A minibinder against a lamin tail domain-containing protein

An arginine on a surface loop, with a leucine and a tryptophan on a loop nearby, marks this site on a lamin tail domain-containing protein from Zoogloeaceae. The binder is a three-helix protein of 68 residues. All structures here are modelled, and every verdict on binding is a prediction drawn from them.

Target sequence: MATATRTLSAALQPVIEYDNPGYSSTILNIDVQNKGAAAVAGWKVLARRTKSAPLRDITPASITAADGNLVVTPSPRAAANLAAAANTQLALNVTLWDRVEIHFQGVGAELVAHWESL

Starting binder: SREELRRLKARLRRMREILEKYRAYMRSGGKVKVSASDMELMQQLPMNEEYLADMRDIERQIRELERQ

Modelled complex:
Amino acid sequence: MATATRTLSAALQPVIEYDNPGYSSTILNIDVQNKGAAAVAGWKVLARRTKSAPLRDITPASITAADGNLVVTPSPRAAANLAAAANTQLALNVTLWDRVEIHFQGVGAELVAHWESL
Amino acid sequence: SREELRRLKARLRRMREILEKYRAYMRSGGKVKVSASDMELMQQLPMNEEYLADMRDIERQIRELERQ
């Protein structure tokens, strides 16, 4: 289990950072709580195939918070908007990625994130 | 390193497996059974050109590491 706490700004910044150590199928399970007074304004998922590759935006078109176990990847993106005092769960299939970062923005939001691979 | 070489080979193998499953699925018009996990990975393939380019880059890196 890994954790991070971040006070967000107008610019996107990394909150969740995962280096994939494995050779097998990997689901990254994520719990994000917004303890701030304002909603998250935007987010992106960035990933790379190899250590030498640049990070690329792979943000899924939707994330089903209630499902938590299925991430639909990639078509036209939509920003997630996590309300003040709310939390959500995300599950990302990161099997084919060397590193995945999730970036958030939103003045007045404060995120507490926990993640672990299964 | 030996660990990096093993990771690259495993990732390439998985990428090849998913690509071949995708091609079989498309040729069958969706009649081939696909696990939920494999379907998630196949949904990461909408831009085949980038996927194929990544596979070639991994192949190149593997060849470079094997020659060290």

At the outset, the binder's first helix reaches the target's Pro21, Tyr23, Arg49, Leu96 and Asp98. The second lies along Asn93 to Trp97, and the third meets Arg49, Thr50 and Arg56. Each step edits the incumbent, the best binder so far, and is compared with it.

Step 1. Arg14 to Asn, in the first helix, is predicted to improve binding. The arginine lay against the target's Leu96, whereas the asparagine rests on Thr95. The binder shifts, giving up a hydrogen bond from its Glu40 to the target's Asn93 and the packing of its Tyr51 on the target's Arg49. A short, neutral side chain may suit this uncharged patch better. Asn14 is carried forward.

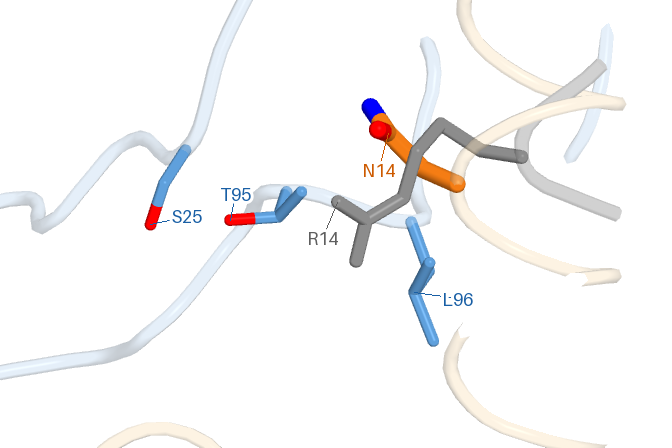
Arg14 to Asn, with the old side chain in gray, the new one in orange and the target's Ser25, Thr95 and Leu96 in blue. The close-ups each come from a single predicted structure, whose polar contacts are dashed; the text follows the consensus of the predictions, so the two can differ.

Step 2. With Arg11 to Ser, Gln43 to Met, Leu45 to Phe and Asn48 to Met, the design comes out behind in the prediction. Arg11 had a hydrogen bond to the target's Arg49 backbone and a salt bridge with Asp98; serine keeps neither. Met43 trades the target's Val72 for Ala61 and Ile63, Phe45 grazes Leu96, and Met48 finds no partner. The binder's Leu8 and Gln61 also leave the target's Thr50. Losing Arg11 is a plausible cause, though it is not isolated.

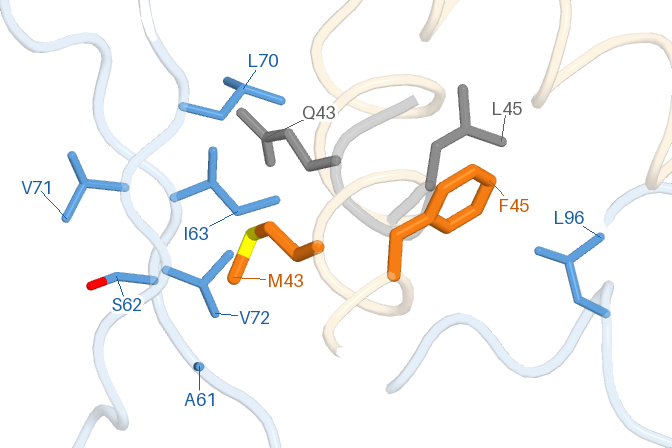
Gln43 to Met and Leu45 to Phe, with target residues including Ala61, Ile63, Val72 and Leu96.

Step 3. Gln43 to Trp, Gln44 to Val and Leu45 to Thr, all in the second helix, have a negative predicted effect. Gln44 was hydrogen-bonded to the target's Trp97 and Asn93 backbone, bonds that a valine side chain cannot make. Trp43 loses contact with the target's Val72. In the shifted pose Thr45 settles against Leu96 and Trp97, apparently too little to compensate.

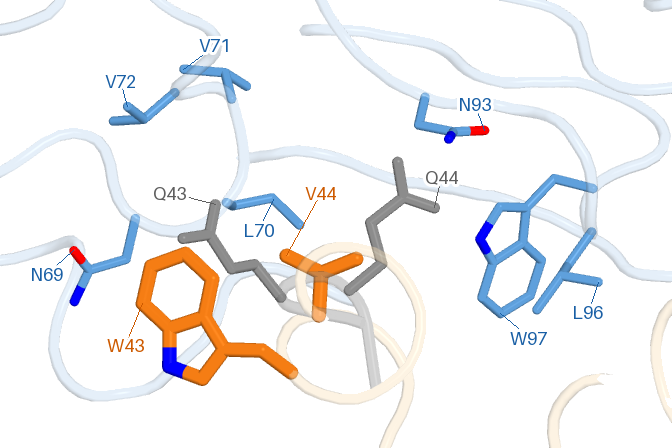
Gln43 to Trp and Gln44 to Val, near the target's Val72, Asn93, Leu96 and Trp97.

Step 4. Arg7 to Lys, in the first helix, is predicted to impair binding. The arginine packed against the target's Pro21 and Tyr23, close to the like charge of its Lys51. Lysine keeps Pro21, leaves Tyr23, and gains a salt bridge with Asp98 and a hydrogen bond to the Asn20 backbone. These look like good trades, so the contacts do not readily explain the outcome.

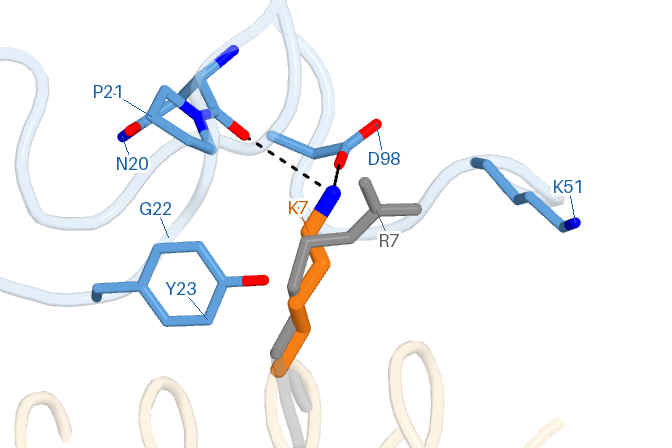
Arg7 to Lys among the target's Asn20, Pro21, Tyr23, Lys51 and Asp98.

Step 5. Arg11 to Val, Leu41 to His and Asp54 to Gln leave the design far behind in the prediction. The model cannot place this variant reliably, so only the old contacts are informative. Arg11 paired with the target's Asp98, Leu41 lay on Asn93 and Leu96, and Asp54 formed salt bridges with Arg49 and Arg56. Each helix loses a likely anchor, and the blame cannot be divided.

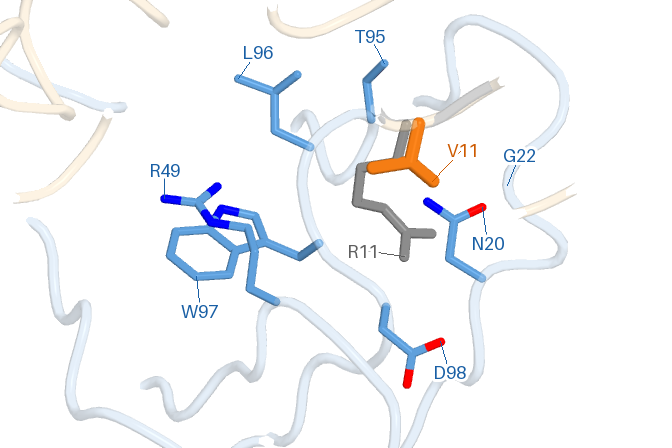
Arg11 to Val, overlaid on the earlier design's pose, near the target's Arg49, Leu96 and Asp98.

Step 6. For Leu8 to Phe, in the first helix, the predicted effect is strongly negative. Leucine packed against the target's Thr50, but phenylalanine finds no lasting contact, although the binder's Tyr51 returns to the target's Arg49. The ring may be too bulky here; the small change in contacts hardly explains so large a drop.

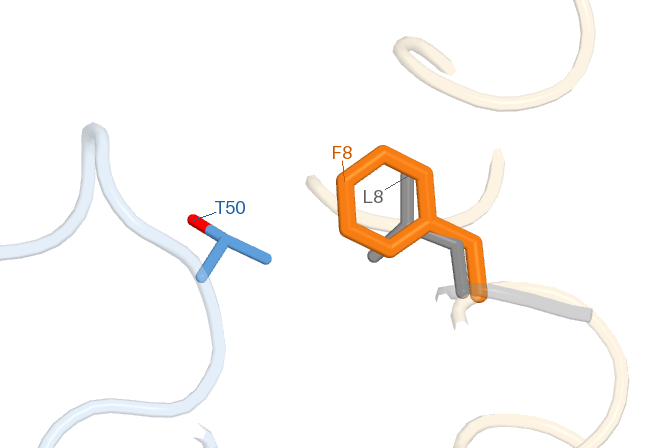
Leu8 to Phe beside the target's Thr50.

Step 7. Arg7 to Lys, Ala10 to Asn, Pro46 to Gln and Tyr51 to Phe together come out ahead in the prediction. Lys7 again meets the target's Pro21 and Asp98. Asn10 forms a hydrogen bond to the Gly22 backbone, which alanine only brushed. Gln46, in a binder loop, skims the target's Asn69 and Leu70, while Phe51 touches Arg49 and Leu96 as lightly as tyrosine did. Since Lys7 alone was unfavorable, the gain presumably depends on its companions, perhaps Asn10. All four edits are kept.

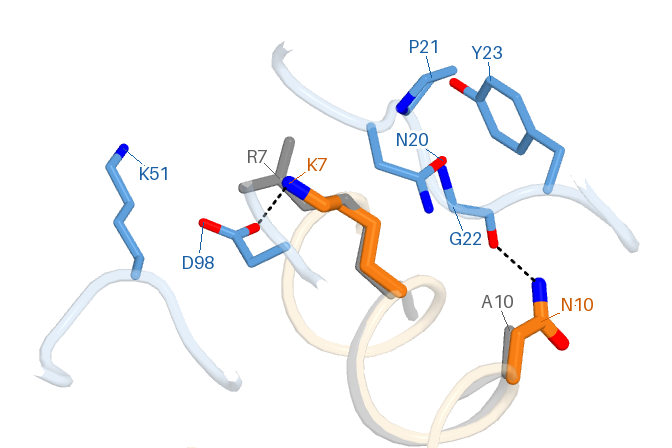
Arg7 to Lys and Ala10 to Asn, near the target's Pro21, Gly22, Tyr23 and Asp98.

Step 8. Glu40 to Ala, Met42 to Leu and Glu50 to Asp are predicted to impair binding severely. In the incumbent, Glu40 packs on the target's Asn93 and bonds to its backbone; alanine merely brushes Leu70, and the binder shifts. Leu42 loses a faint contact with Leu70, while Asp50 preserves the salt bridge to the target's Arg56. Suspicion falls mainly on position 40.

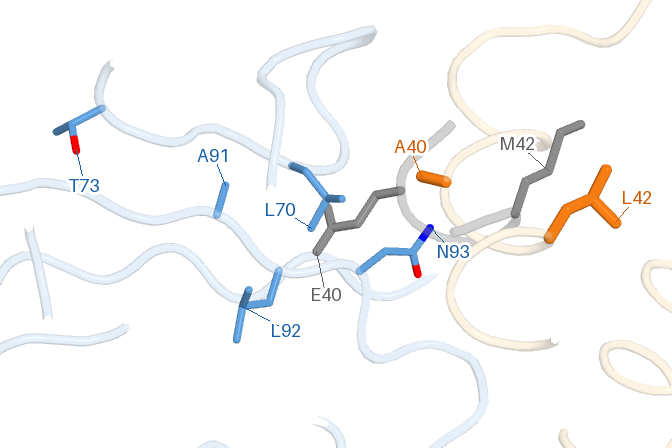
Glu40 to Ala and Met42 to Leu, with the target's Leu70, Leu92 and Asn93.

Step 9. Gln61 to Met, in the third helix, leaves predicted binding essentially unchanged. Methionine packs on the target's Thr50 as glutamine did, without the hydrogen bond, and the binder's Glu4 comes to rest on the target's Lys51. That bond appears dispensable. The incumbent stays.

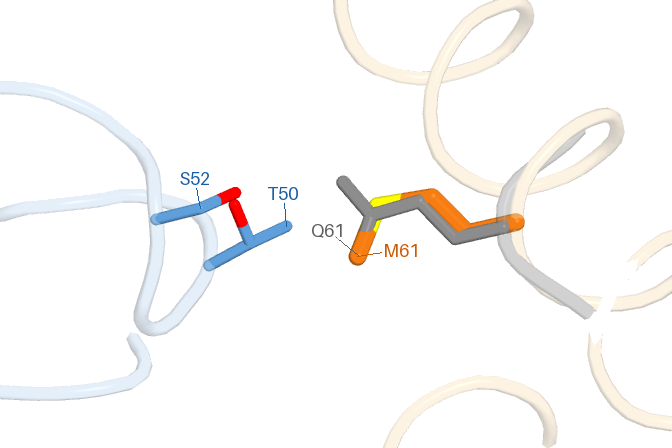
Gln61 to Met beside the target's Thr50 and Ser52.

Step 10. The prediction puts Leu45 to Ile, Asn48 to Val and Gln61 to Met ahead of the incumbent. Met61 again lies on the target's Thr50, while positions 45 and 48 have no lasting target contact before or after. Yet the pose changes: the binder's Glu4 pairs with the target's Lys51, Lys7 packs on Gly22, and Asn14 bonds to the Ser24 backbone. The binder's Ser37 loses its hydrogen bond to Asn93, and Glu50 its salt bridge to Arg56. As Met61 alone was neutral, the two branched side chains may help indirectly, by adjusting how the helices sit. All three edits are carried forward.

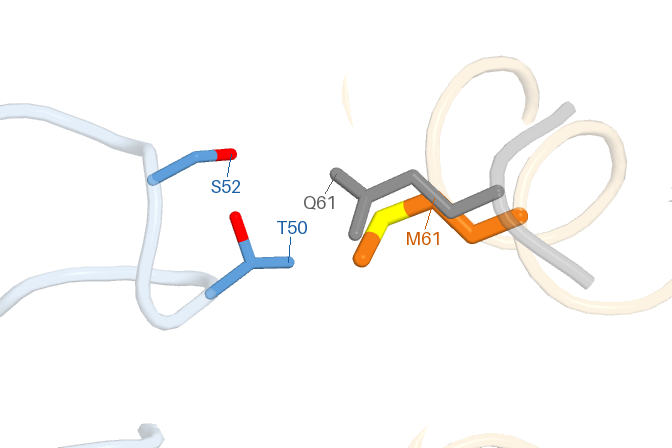
Gln61 to Met, with the target's Thr50 and Ser52.

Step 11. Ser37 to Asp, Gln44 to Asn, Phe51 to Val and Asp54 to Glu have a large negative predicted effect. Asn44 retains the hydrogen bonds to the target's Asn93 and Trp97, Glu54 retains the bridges to Arg49 and Arg56, and position 37 still only skims Asn93. Phe51, however, had packed on the target's Arg49 and Leu96, and valine scarcely reaches Arg49. The binder moves, breaking its links from Glu4 to the target's Lys51 and from Glu40 to the Asn93 backbone. Preserving the edited residues' polar bonds seems insufficient when the surrounding fit changes.

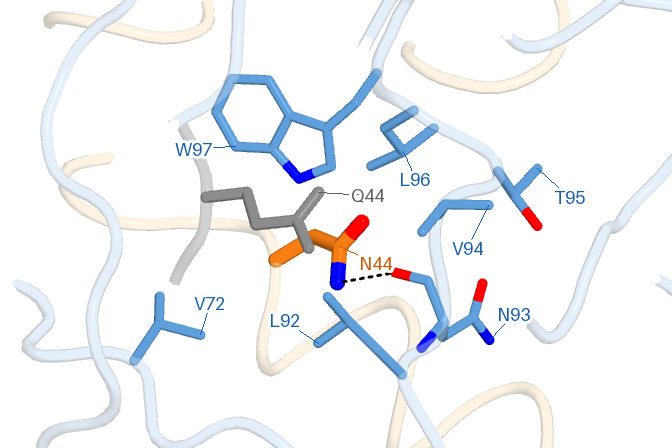
Gln44 to Asn near the target's Asn93, Leu96 and Trp97.

Step 12. Phe51 to Lys, in the third helix, falls far behind in the prediction, and no dependable pose emerges. The ring lay against the target's Arg49 and Leu96. Lysine probably loses that broad nonpolar contact while bringing a positive charge close to the arginine.

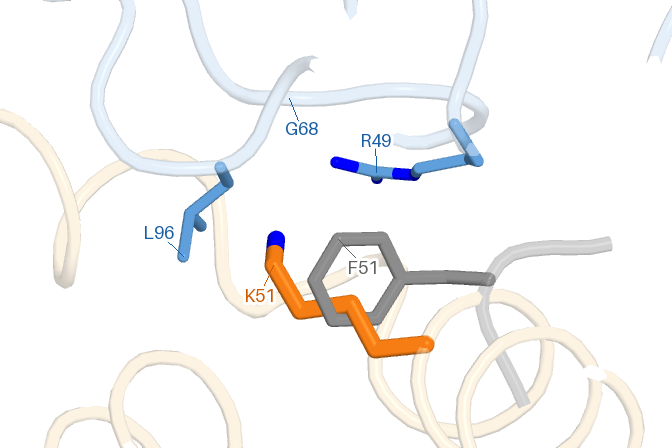
Phe51 to Lys with the target's Arg49, Gly68 and Leu96.

Step 13. Glu40 to Ile, in the second helix, is predicted to impair binding greatly. Isoleucine packs on the target's Val71 and abandons Asn93, whose backbone its side chain cannot bond. Elsewhere the binder's Gln46 loses a hydrogen bond to the target's Asp57 backbone, and the binder's Ile58 leaves Arg49, though Lys7 regains Asp98. This lone edit supports the suspicion from step 8 that Glu40 helps seat the binder.

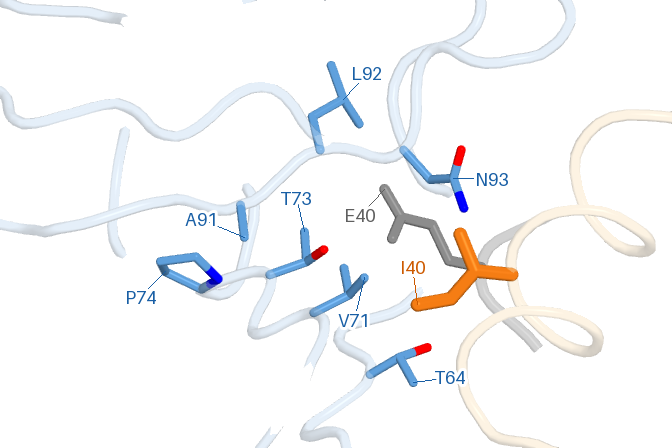
Glu40 to Ile near the target's Val71, Leu92 and Asn93.

Step 14. The predicted effect of Glu4 to Val, Asn10 to Ile, Leu41 to Ser and Ile58 to Tyr is sharply negative. The variant's placement is too uncertain to read. The first two edits remove the polar groups that engaged the target's Lys51 and Gly22. Serine shrinks the side chain that covered Asn93 and Leu96, and tyrosine enlarges the one against Arg49 and Thr50. Any of these could contribute.

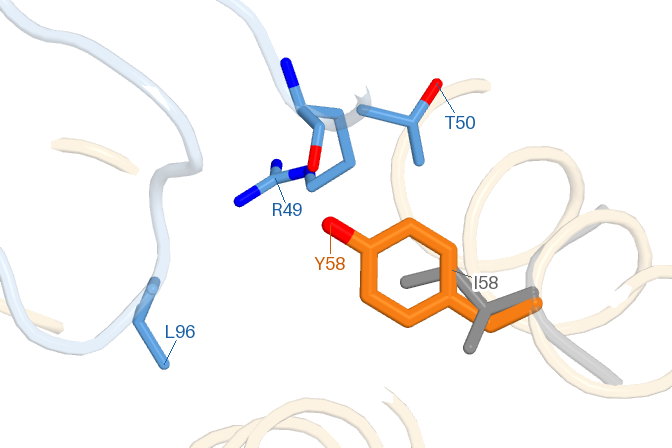
Ile58 to Tyr, overlaid on the earlier design's pose, with the target's Arg49, Thr50 and Leu96.

Step 15. With Lys7 to Arg, Ser37 to Tyr, Leu41 to Phe and Gln44 to Asn, the design comes out far behind in the prediction. Arg7 bonds to the target's Pro21 backbone, and Tyr37 grazes Ile27 and Asn93. Phe41 exchanges Leu96 for Thr95, and Asn44 leaves Asn93 and Trp97 for a backbone hydrogen bond with Arg49. The displaced binder gains first-helix contacts with the target's Tyr23, but its Glu40 and Asn14 lose their bonds to Asn93 and Ser24. The weakened hold of the second helix may outweigh the gains.

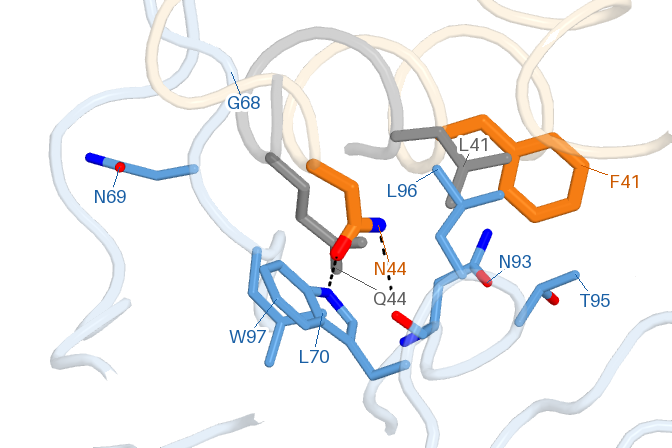
Gln44 to Asn and Leu41 to Phe, near the target's Asn93, Thr95, Leu96 and Trp97.

Step 16. Glu4 to Asp, Arg13 to Tyr, Asn14 to Ser and Glu40 to Gln are predicted to impair binding heavily, and the model settles on no trustworthy pose. Glu4 paired with the target's Lys51, Arg13 skimmed Ser24, and Asn14 and Glu40 bonded to the backbones of Ser24 and Asn93. Three of the edits are conservative, but shorter reach or lost charge could disturb such links. No single cause is established.

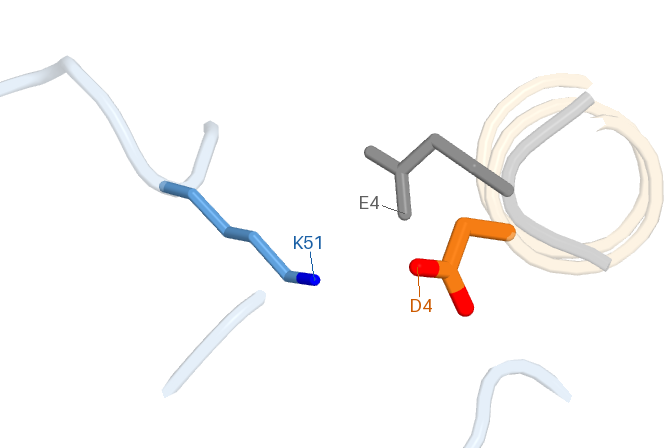
Glu4 to Asp, overlaid on the earlier design's pose, beside the target's Lys51.

The best design overall is the incumbent from step 10. It carries Lys7, Asn10, Asn14, Ile45, Gln46, Val48, Phe51 and Met61. Its predicted binding is far better than that of the starting binder, and its interface is modelled with confidence.

Final binder: SREELRKLKNRLRNMREILEKYRAYMRSGGKVKVSASDMELMQQIQMVEEFLADMRDIERMIRELERQ

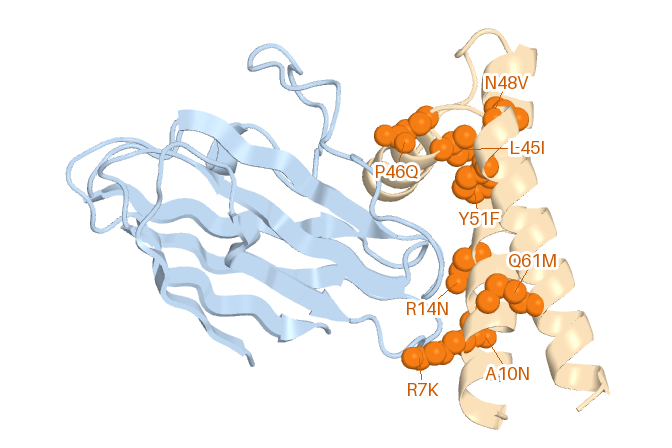
The final complex, with the target in pale blue, the binder in pale orange and the side chains that differ from the start as orange spheres.

The predictions favor a binder that surrounds the target's Arg49 and Leu96 with hydrophobic side chains and bonds to the exposed backbone around them. Single edits give the clearest support to the binder's Phe51 on that pair, Glu40 at the target's Asn93, a small polar Asn14 near Thr95, and leucine over phenylalanine at position 8.

Evidence from grouped edits is less direct. It favors keeping the binder's Met15, Leu41 and Ile58 for packing, along with Gln44 for the target's Asn93 and Trp97, and Asn10 for Gly22. It also favors Arg11 beside the target's Asp98, Asp54 against Arg49 and Arg56, and Glu4 against the target's Lys51. Binder position 61 accepts glutamine or methionine.

The changes to avoid, by these predictions, are a positive charge at binder position 51, a nonpolar residue at 40, an aromatic ring at 8, and several simultaneous losses of polar anchors. An added salt bridge does not ensure a predicted gain, so each edit is best judged by how the whole binder sits afterwards.